Side-chain replacements in a nanobody against an Acidobacteriota thioredoxin domain-containing protein

The target was a thioredoxin domain-containing protein from Acidobacteriota, possibly one domain of a longer chain. Its site combined helices and loops, mixing hydrophobic side chains with acidic and basic ones.

Target sequence: MSFSTGRQWIECGGELSMNWKRRLALLCFLAGTAALAAPQAPKIAAPRDPELIDAQGYLKVVQQYRGKPLLVTFWATWCEPCRDEYPMLNELAKQYASQGLKVVGVNLDDDGDLILMRRFIARYKPIFPNYRKKPGEEGPFRRTVLPAWTGSLPISVFYAKDGRQVGSFVGERNREAYEGAIRSLLNLTPN

Starting nanobody sequence: EVQLVESGGGVVQPGRSLRLSCAASGFTISRAFMHWVRQAPGKGLEWIGNIHYEGETRYNPSLKSLVTISRDDSTNTLYLQMNSLRAEDTAIYYCARRTGPYNLLGYWGKGTLVTVSS

The predicted pose of the binder on its target:
């Protein structure tokens, strides 16, 4: 048998493990119990999933930021470097907000990973808006974002105030690289 | 470089149990989505299950009562425990690392053959 690391699509078999089902059952049980105790207001809104966008929706998001320098970062729950970068991205978004930097996240998880996506958001607490790519049409979406992009993560794309794409990172980068690119985008002196 | 090396296959009698190992190098297994997949002779790939980087497992419903996935983070090793083996469990068993949407598995080991035979 020849050695192969070829790509294959394998349908995940439905249900989470006993641990996941037990966690879900506990939530249902606790919710039922809390409802019986009913002194608390039911007005707490559930956290909202990121808005779904296709390729045209992505272009509209970028266009909405015309006039402002924009960093768009793409992530998914299965992307280990995306998890590593997220605390740094939050810090940089906060640090450069007063100088006009806008940051947007775009989640790439399919519908089978929505629970994991919500856990990621709860854990890493993005301080900037996030959208989610609508499942399907993978090729057209990638070509709209960056024509040479193969779908690998992480990826970040930089847009100048006039809306032109002026740079991208394909693959993991450290803080120094991101901060340098951000400072260049903002026309600040190098650190 | 990412490498996955399965071991522990061989000939085993029906009704017995077997534990397969997958030694990972070039990445930290506890930070990845890891999968077990098998291929019986002349058949397509069959997903067995996975382990989330936070430790939760999911299984193919048809195999759920027969298999357990675990890992040892200190040795960077993934395990597949299989119980009550039958002839239809004869297959090449692969470990794989998820790298994309729709459970795209971009890194695979060479596989280890399990033959269930008396």
């Amino acid at each position: 048998m020849s050695f192969s690391t070829g790509r294959q699509w394998i349908e995940c078999g439905g249900e989470l493990s006993m641990n996941w089902k037990r966690r879900l059952a506990l939530l249902c049980f606790l919710a039922g119990t809390a409802a019986l105790a009913a002194p608390q207001a039911p007005k707490i809104a559930a956290p909202r999933d990121p808005e779904l966008i296709d390729a045209q929706g992505y272009l509209k998001v970028v266009q909405q930021y015309r006039g402002k320098p924009l960093l768009v970062t793409f992530w998914a729950t299965w992307c280990e470097p995306c998890r590593d970068e997220y605390p740094m991205l939050n810090e940089l978004a906060k640090q450069y907000a007063s100088q006009g930097l806008k940051v947007v996240g775009v989640n790439l998880d399919d519908d089978g990973d929505l629970i994991l996506m919500r856990r990621f958001i709860a854990r890493y607490k993005p301080i900037f808006p996030n959208y989610r790519k609508k499942p399907g049409e993978e090729g057209p979406f990638r070509r709209t974002v960056l024509p040479a992009w193969t779908g690998s993560l992480p990826i970040s794309v930089f847009y100048a105030k006039d809306g032109r794409q002026v740079g991208s990172f394909v693959g993991e980068r450290n803080r120094e690289a991101y901060e340098g690119a951000i400072r260049s985008l903002l026309n600040l002196t190098p650190n | 470089e990412v490498q996955l090396v399965e071991s522990g296959g061989g000939v085993v009698q029906p009704g017995r149990s077997l534990r397969l190992s997958c030694a990972a190098s070039g990445f930290t297994i506890s930070r990845a989505f890891m999968h077990w997949v098998r291929q019986a002779p002349g058949k397509g790939l069959e997903w067995i299950g996975n382990i989330h980087y936070e430790g939760e497992t999911r299984y193919n419903p048809s195999l759920k009562s027969l298999v357990t996935i675990s890992r040892d983070d200190s040795t960077n090793t993934l395990y597949l425990q299989m119980n009550s083996l039958r002839a239809e469990d004869t297959a090449i068993y692969y470990c794989a690392r998820r790298t994309g949407p729709y459970n795209l598995l971009g890194y695979w080991g060479k596989g280890t053959l399990v033959t269930v035979s008396s």

The site comprised target Glu80, Arg83, Asp84, Leu116, Arg119 and Glu138 in helices, and Thr77, Trp78, Leu108, Asp110, Asp113, Pro135 and Gly136 in loops. Numbering ran sequentially along each chain, without an antibody scheme. Each round altered the best nanobody so far, called the parent sequence. All structures and outcomes here were computed, so they are plausible predictions that no measurement has verified.

Round 1. Grafting His52Asn and Arg58His onto the starting CDR2 greatly improved its predicted grip on the target. Asn52 lay against target Leu116, as the histidine had, while His58 gave up the arginine's faint contacts with target Gly14, Glu15 and Gly112. The pose shifted, bringing binder Tyr53 onto target Thr77 and Leu116, and binder Arg31 near the like-charged target Arg83. Salt bridges from binder Glu54 and Arg97 to target Arg123 and Glu80, respectively, disappeared. The added aromatic packing may have outweighed these costs, but neither replacement could be credited alone. Both entered the parent sequence.

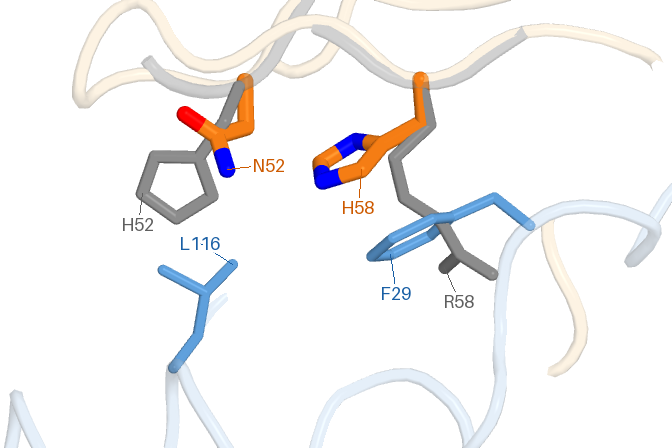
His52Asn and Arg58His near target Phe29 and Leu116, with the old binder laid onto the new pose, old side chains gray, new ones orange and target residues blue. Only one of the repeated predictions is pictured each time, with dashes for its possible hydrogen bonds; a bond that most other predictions lack is treated as absent in the text.

Round 2. Tyr102Ile, in CDR3: predicted binding deteriorated versus the parent sequence. The tyrosine had rested against target Asp110 and Glu138 and hydrogen-bonded to Glu138 and the Gly136 backbone, with a further backbone hydrogen bond to Asp110. Isoleucine, shorter and lacking a hydroxyl, held no lasting contact. In the shifted pose, binder Pro101 left target Trp78. New contacts from binder Phe33 and Arg97 to target Thr77 and Glu80 apparently did not compensate, and Tyr102 stayed.

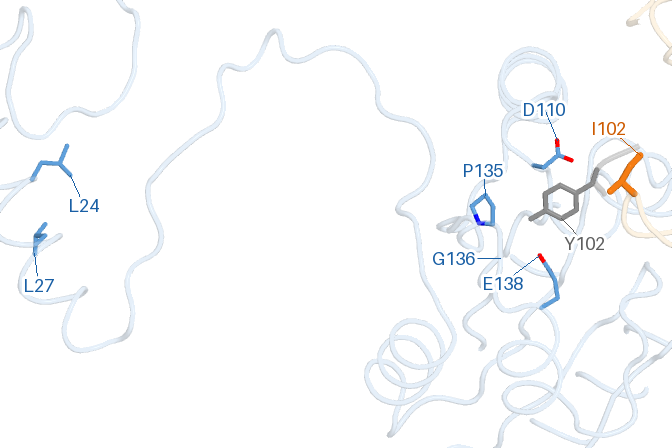
Tyr102Ile with target Asp110, Pro135, Gly136 and Glu138.

Round 3. Gly106Leu, in CDR3, sharply weakened modelled binding. The glycine had made no stable contact with the target, and the variant could not be placed reliably, so contacts did not explain the result. The loop may have needed glycine's small size or backbone freedom. The replacement was dropped.

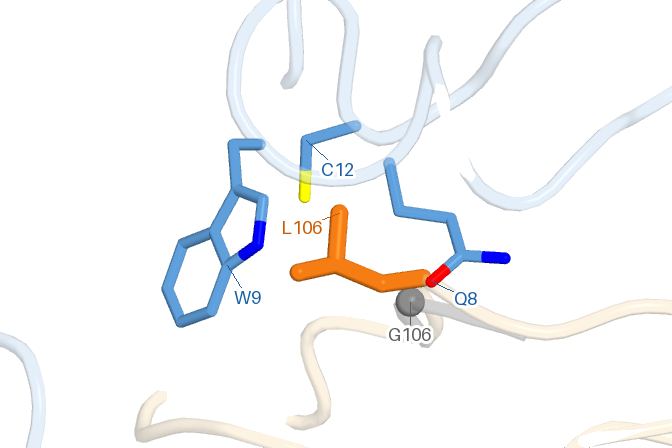
Gly106Leu laid onto the earlier design's pose, with target Gln8, Trp9 and Cys12.

Round 4. The variant carrying Tyr53Met in CDR2 and Tyr102Val in CDR3 was predicted to bind far worse. In the parent sequence, Tyr53 had lain against target Thr77, Arg83 and Leu116, while Tyr102 engaged Asp110, Gly136 and Glu138. No dependable pose emerged for the variant. Losing both aromatic rings and their hydroxyls plausibly undermined both patches, although their shares could not be separated. Both tyrosines were retained.

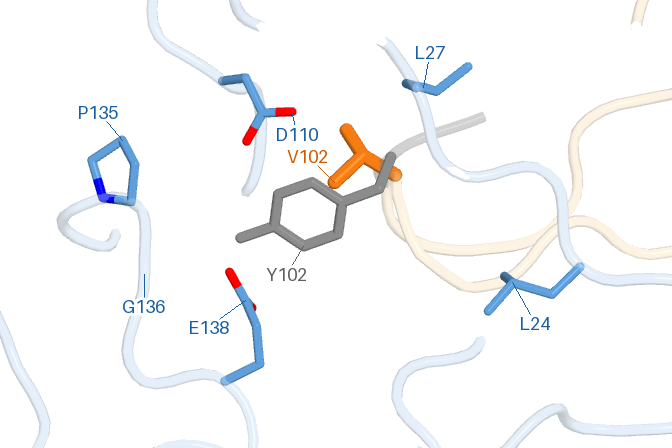
Tyr102Val with target Asp110, Pro135, Gly136 and Glu138.

Round 5. Grafting Arg31Tyr in CDR1 and His58Ile in CDR2 onto the parent sequence greatly loosened its computed grip. Tyr31 preserved the packing against target Glu80 and the backbone hydrogen bond to Arg83, but its neutral ring could not form the arginine's salt bridges with Glu80 and Asp84. Ile58 grazed target Gly14, and binder Trp47 met target Gly13 as the pose moved. Lost charge pairing seemed the likelier cause, though it was not isolated. Neither replacement was kept.

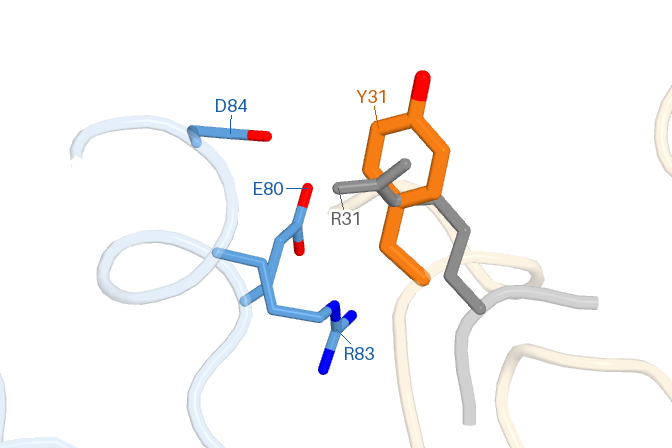
Arg31Tyr with target Glu80, Arg83 and Asp84.

Round 6. Tyr102Phe with Asn103Asp, both in CDR3: predicted binding deteriorated steeply. Phe102 still leaned on target Glu138 but lost the tyrosine's hydrogen bonds and its packing against Asp110. Asp103 lost the asparagine's light touch on that same aspartate, and the altered pose brought binder Phe33 onto target Thr77. The missing hydroxyl and the new negative charge near an acidic patch could both have contributed. The parent sequence stood.

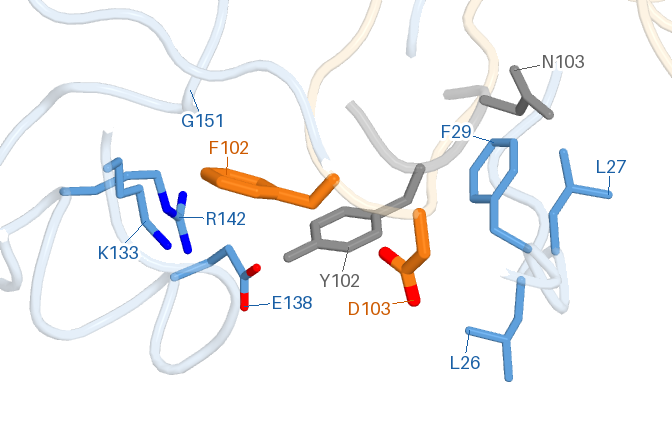
Tyr102Phe and Asn103Asp with target residues including Lys133, Glu138 and Arg142.

Round 7. Arg98Asn, in CDR3, severely weakened predicted binding. The arginine had lain against target Trp78 and formed salt bridges with Asp110 and Asp113. The variant yielded no trustworthy pose, presumably because asparagine lacked both the reach and the positive charge for that role. Arg98 was kept.

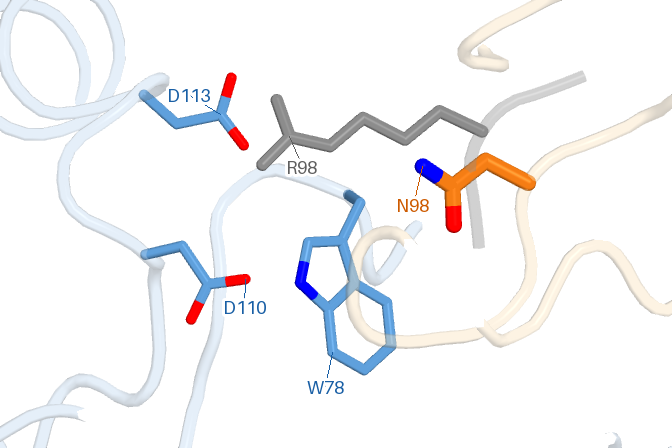
Arg98Asn with target Trp78, Asp110 and Asp113.

Round 8. The variant with Glu56Tyr and His58Tyr, both in CDR2, bound worse in the prediction. Tyr56 packed against target Arg119 in place of the glutamate's salt bridge, and Tyr58 only brushed that arginine. The pose shifted, and binder Tyr53 came away from target Leu116. Aromatic contact seemed a poor exchange for charge pairing, though either replacement could have been responsible. Both were set aside.

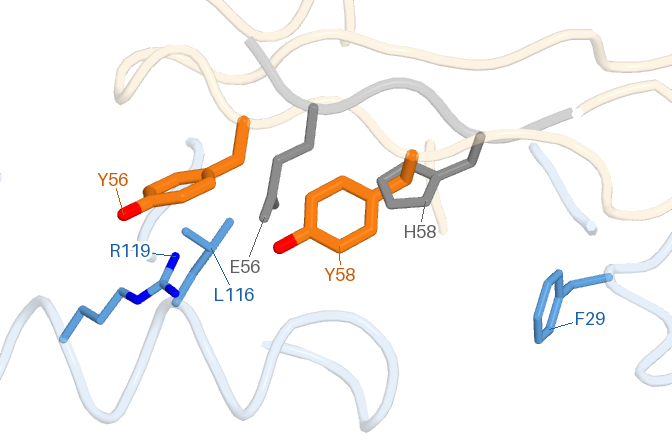
Glu56Tyr and His58Tyr with target Phe29, Leu116 and Arg119.

Round 9. Introducing His58Arg in CDR2 and Tyr102Gly in CDR3 loosened the modelled grip. Unlike the histidine, Arg58 engaged the target, forming a salt bridge with Asp113 and a hydrogen bond to the Gly112 backbone. Gly102 kept only the backbone hydrogen bond to target Asp110, and binder Phe33 reached target Thr77 in the changed pose. The gains apparently fell short of replacing the tyrosine side chain, and the pair was discarded.

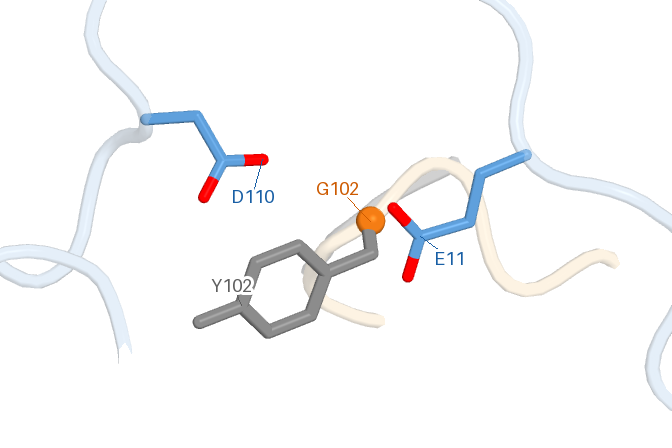
Tyr102Gly with target Glu11 and Asp110, the old binder laid onto the new pose.

Round 10. Ala32Phe, in CDR1: predicted binding improved over the parent sequence. The alanine had made no persistent contact, whereas the phenylalanine packed against target Glu80 as the pose adjusted. The larger side chain probably filled unused space beside a glutamate already held by binder Arg31, adding buried surface while sparing the salt bridge. Phe32 joined the parent sequence.

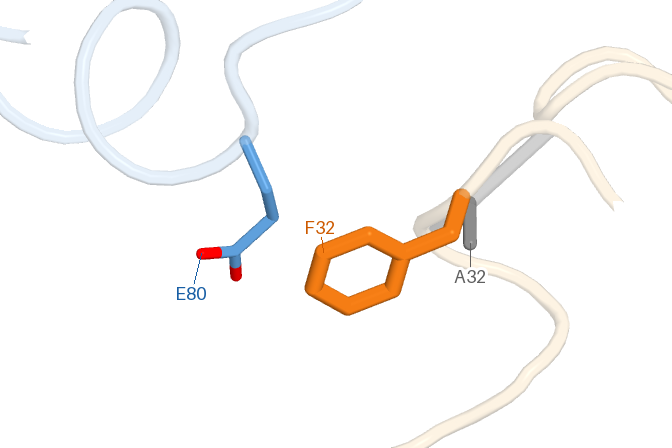
Ala32Phe with target Glu80.

Round 11. Arg98Asn, now tried alongside Phe32, greatly weakened computed binding. It again removed the CDR3 side chain that had linked target Trp78, Asp110 and Asp113, and no reliable complex resulted. The extra CDR1 packing evidently could not substitute, so the parent sequence was unchanged.

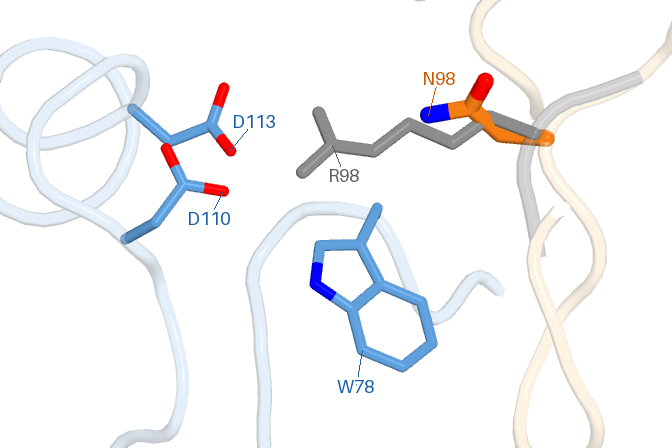
Arg98Asn laid onto the earlier design's pose, with target Trp78, Asp110 and Asp113.

Round 12. The variant combining Asn52Trp in CDR2 with Arg98Tyr in CDR3 was predicted to bind far worse. Asn52 had by now only skimmed target Leu116, and a tryptophan may have crowded that spot. Tyrosine could not reproduce the arginine's salt bridges to target Asp110 and Asp113. With paired changes and an uncertain pose, both explanations remained tentative, and neither replacement was carried forward.

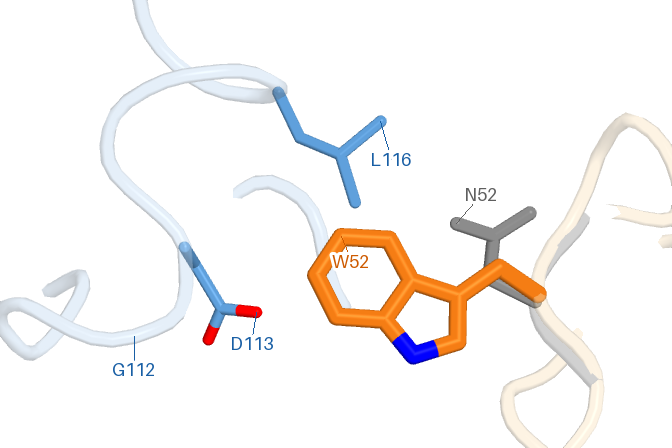
Asn52Trp laid onto the earlier design's pose, with target Gly112, Asp113 and Leu116.

Round 13. Grafting Gly100Ala onto CDR3 of the parent sequence drastically loosened its predicted grip. The glycine had made only glancing contact with target Trp78, and the variant had no convincing pose. So small a contact hardly explained the loss; even a methyl group may have crowded the tryptophan or distorted the loop between binder Arg98 and Pro101. Glycine remained.

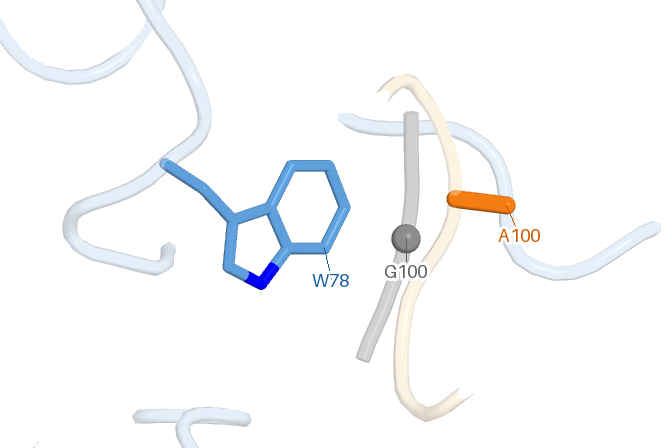
Gly100Ala with target Trp78.

Round 14. Arg31Ser in CDR1 with Arg98Glu in CDR3: modelled binding fell far below that of the parent sequence. Serine removed the charge that had paired with target Glu80 and Asp84, and glutamate reversed the charge facing Asp110 and Asp113. The variant could not be positioned with confidence. Lost attraction and new repulsion were both plausible causes, and the arginines stayed.

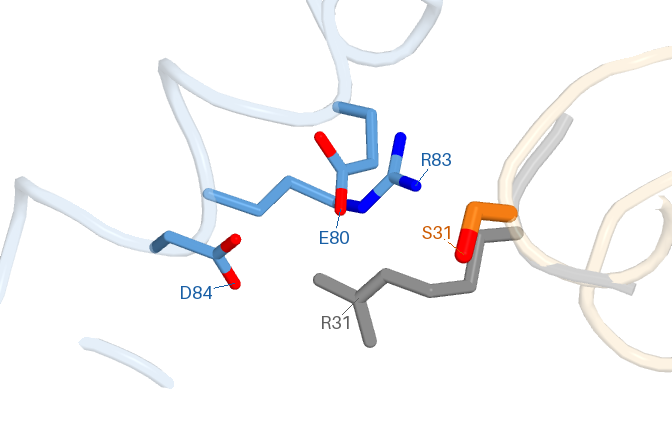
Arg31Ser laid onto the earlier design's pose, with target Glu80, Arg83 and Asp84.

Round 15. Gly100Met, in CDR3, greatly weakened predicted binding. A long, flexible side chain replaced the glycine beside target Trp78, and no credible pose was found. Since alanine had also fared badly, the position probably depended on glycine's backbone freedom or lack of bulk. The replacement was not kept.

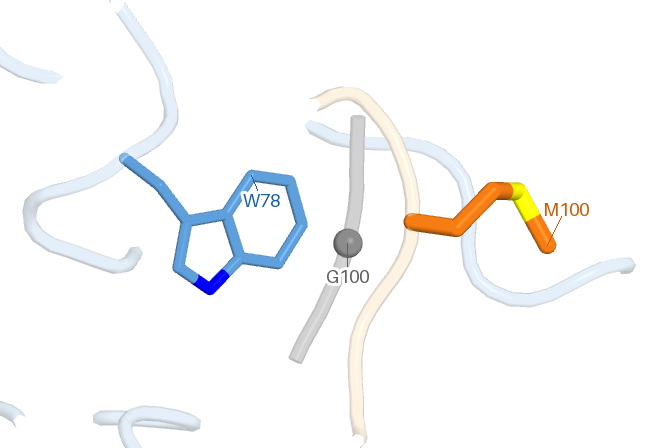
Gly100Met laid onto the earlier design's pose, with target Trp78.

The best design overall was that of round 10, carrying Ala32Phe, His52Asn and Arg58His. It was predicted to bind far better than the start, and its interface was modelled with moderate confidence.

Final nanobody sequence: EVQLVESGGGVVQPGRSLRLSCAASGFTISRFFMHWVRQAPGKGLEWIGNINYEGETHYNPSLKSLVTISRDDSTNTLYLQMNSLRAEDTAIYYCARRTGPYNLLGYWGKGTLVTVSS

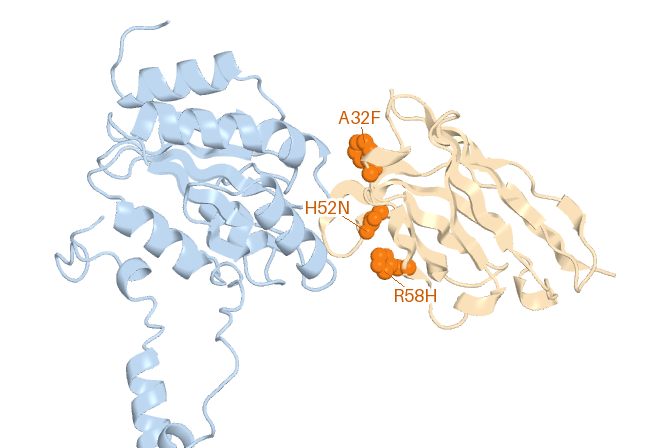
The whole final complex, with the target pale blue, the binder pale orange and side chains that differ from the start as orange spheres.

The predictions favored a binder that matched the site's charges. Binder Arg98 paired with target Asp110 and Asp113 while resting on Trp78, and every variant lacking it fared far worse. Binder Arg31 faced target Glu80 and Asp84, while binder Glu54 and Glu56 faced target Arg119. That evidence was less direct, since positions 31 and 56 changed only alongside others and position 54 never changed.

Around those charges, the predictions favored aromatic packing: binder Phe32 on target Glu80, Phe33 on target Trp78 and Leu116, and Tyr53 on target Thr77, Arg83 and Leu116. Binder position 102 did best as tyrosine, which combined packing with hydrogen bonds around target Asp110, Gly136 and Glu138. Binder Asn52 and His58 were favored as a pair. The changes to avoid, on these predictions, were removing or reversing the charges at 31, 56 and 98, stripping the ring or hydroxyl from Tyr102, and adding bulk at CDR3 Gly100 or Gly106, however little those glycines touched the target.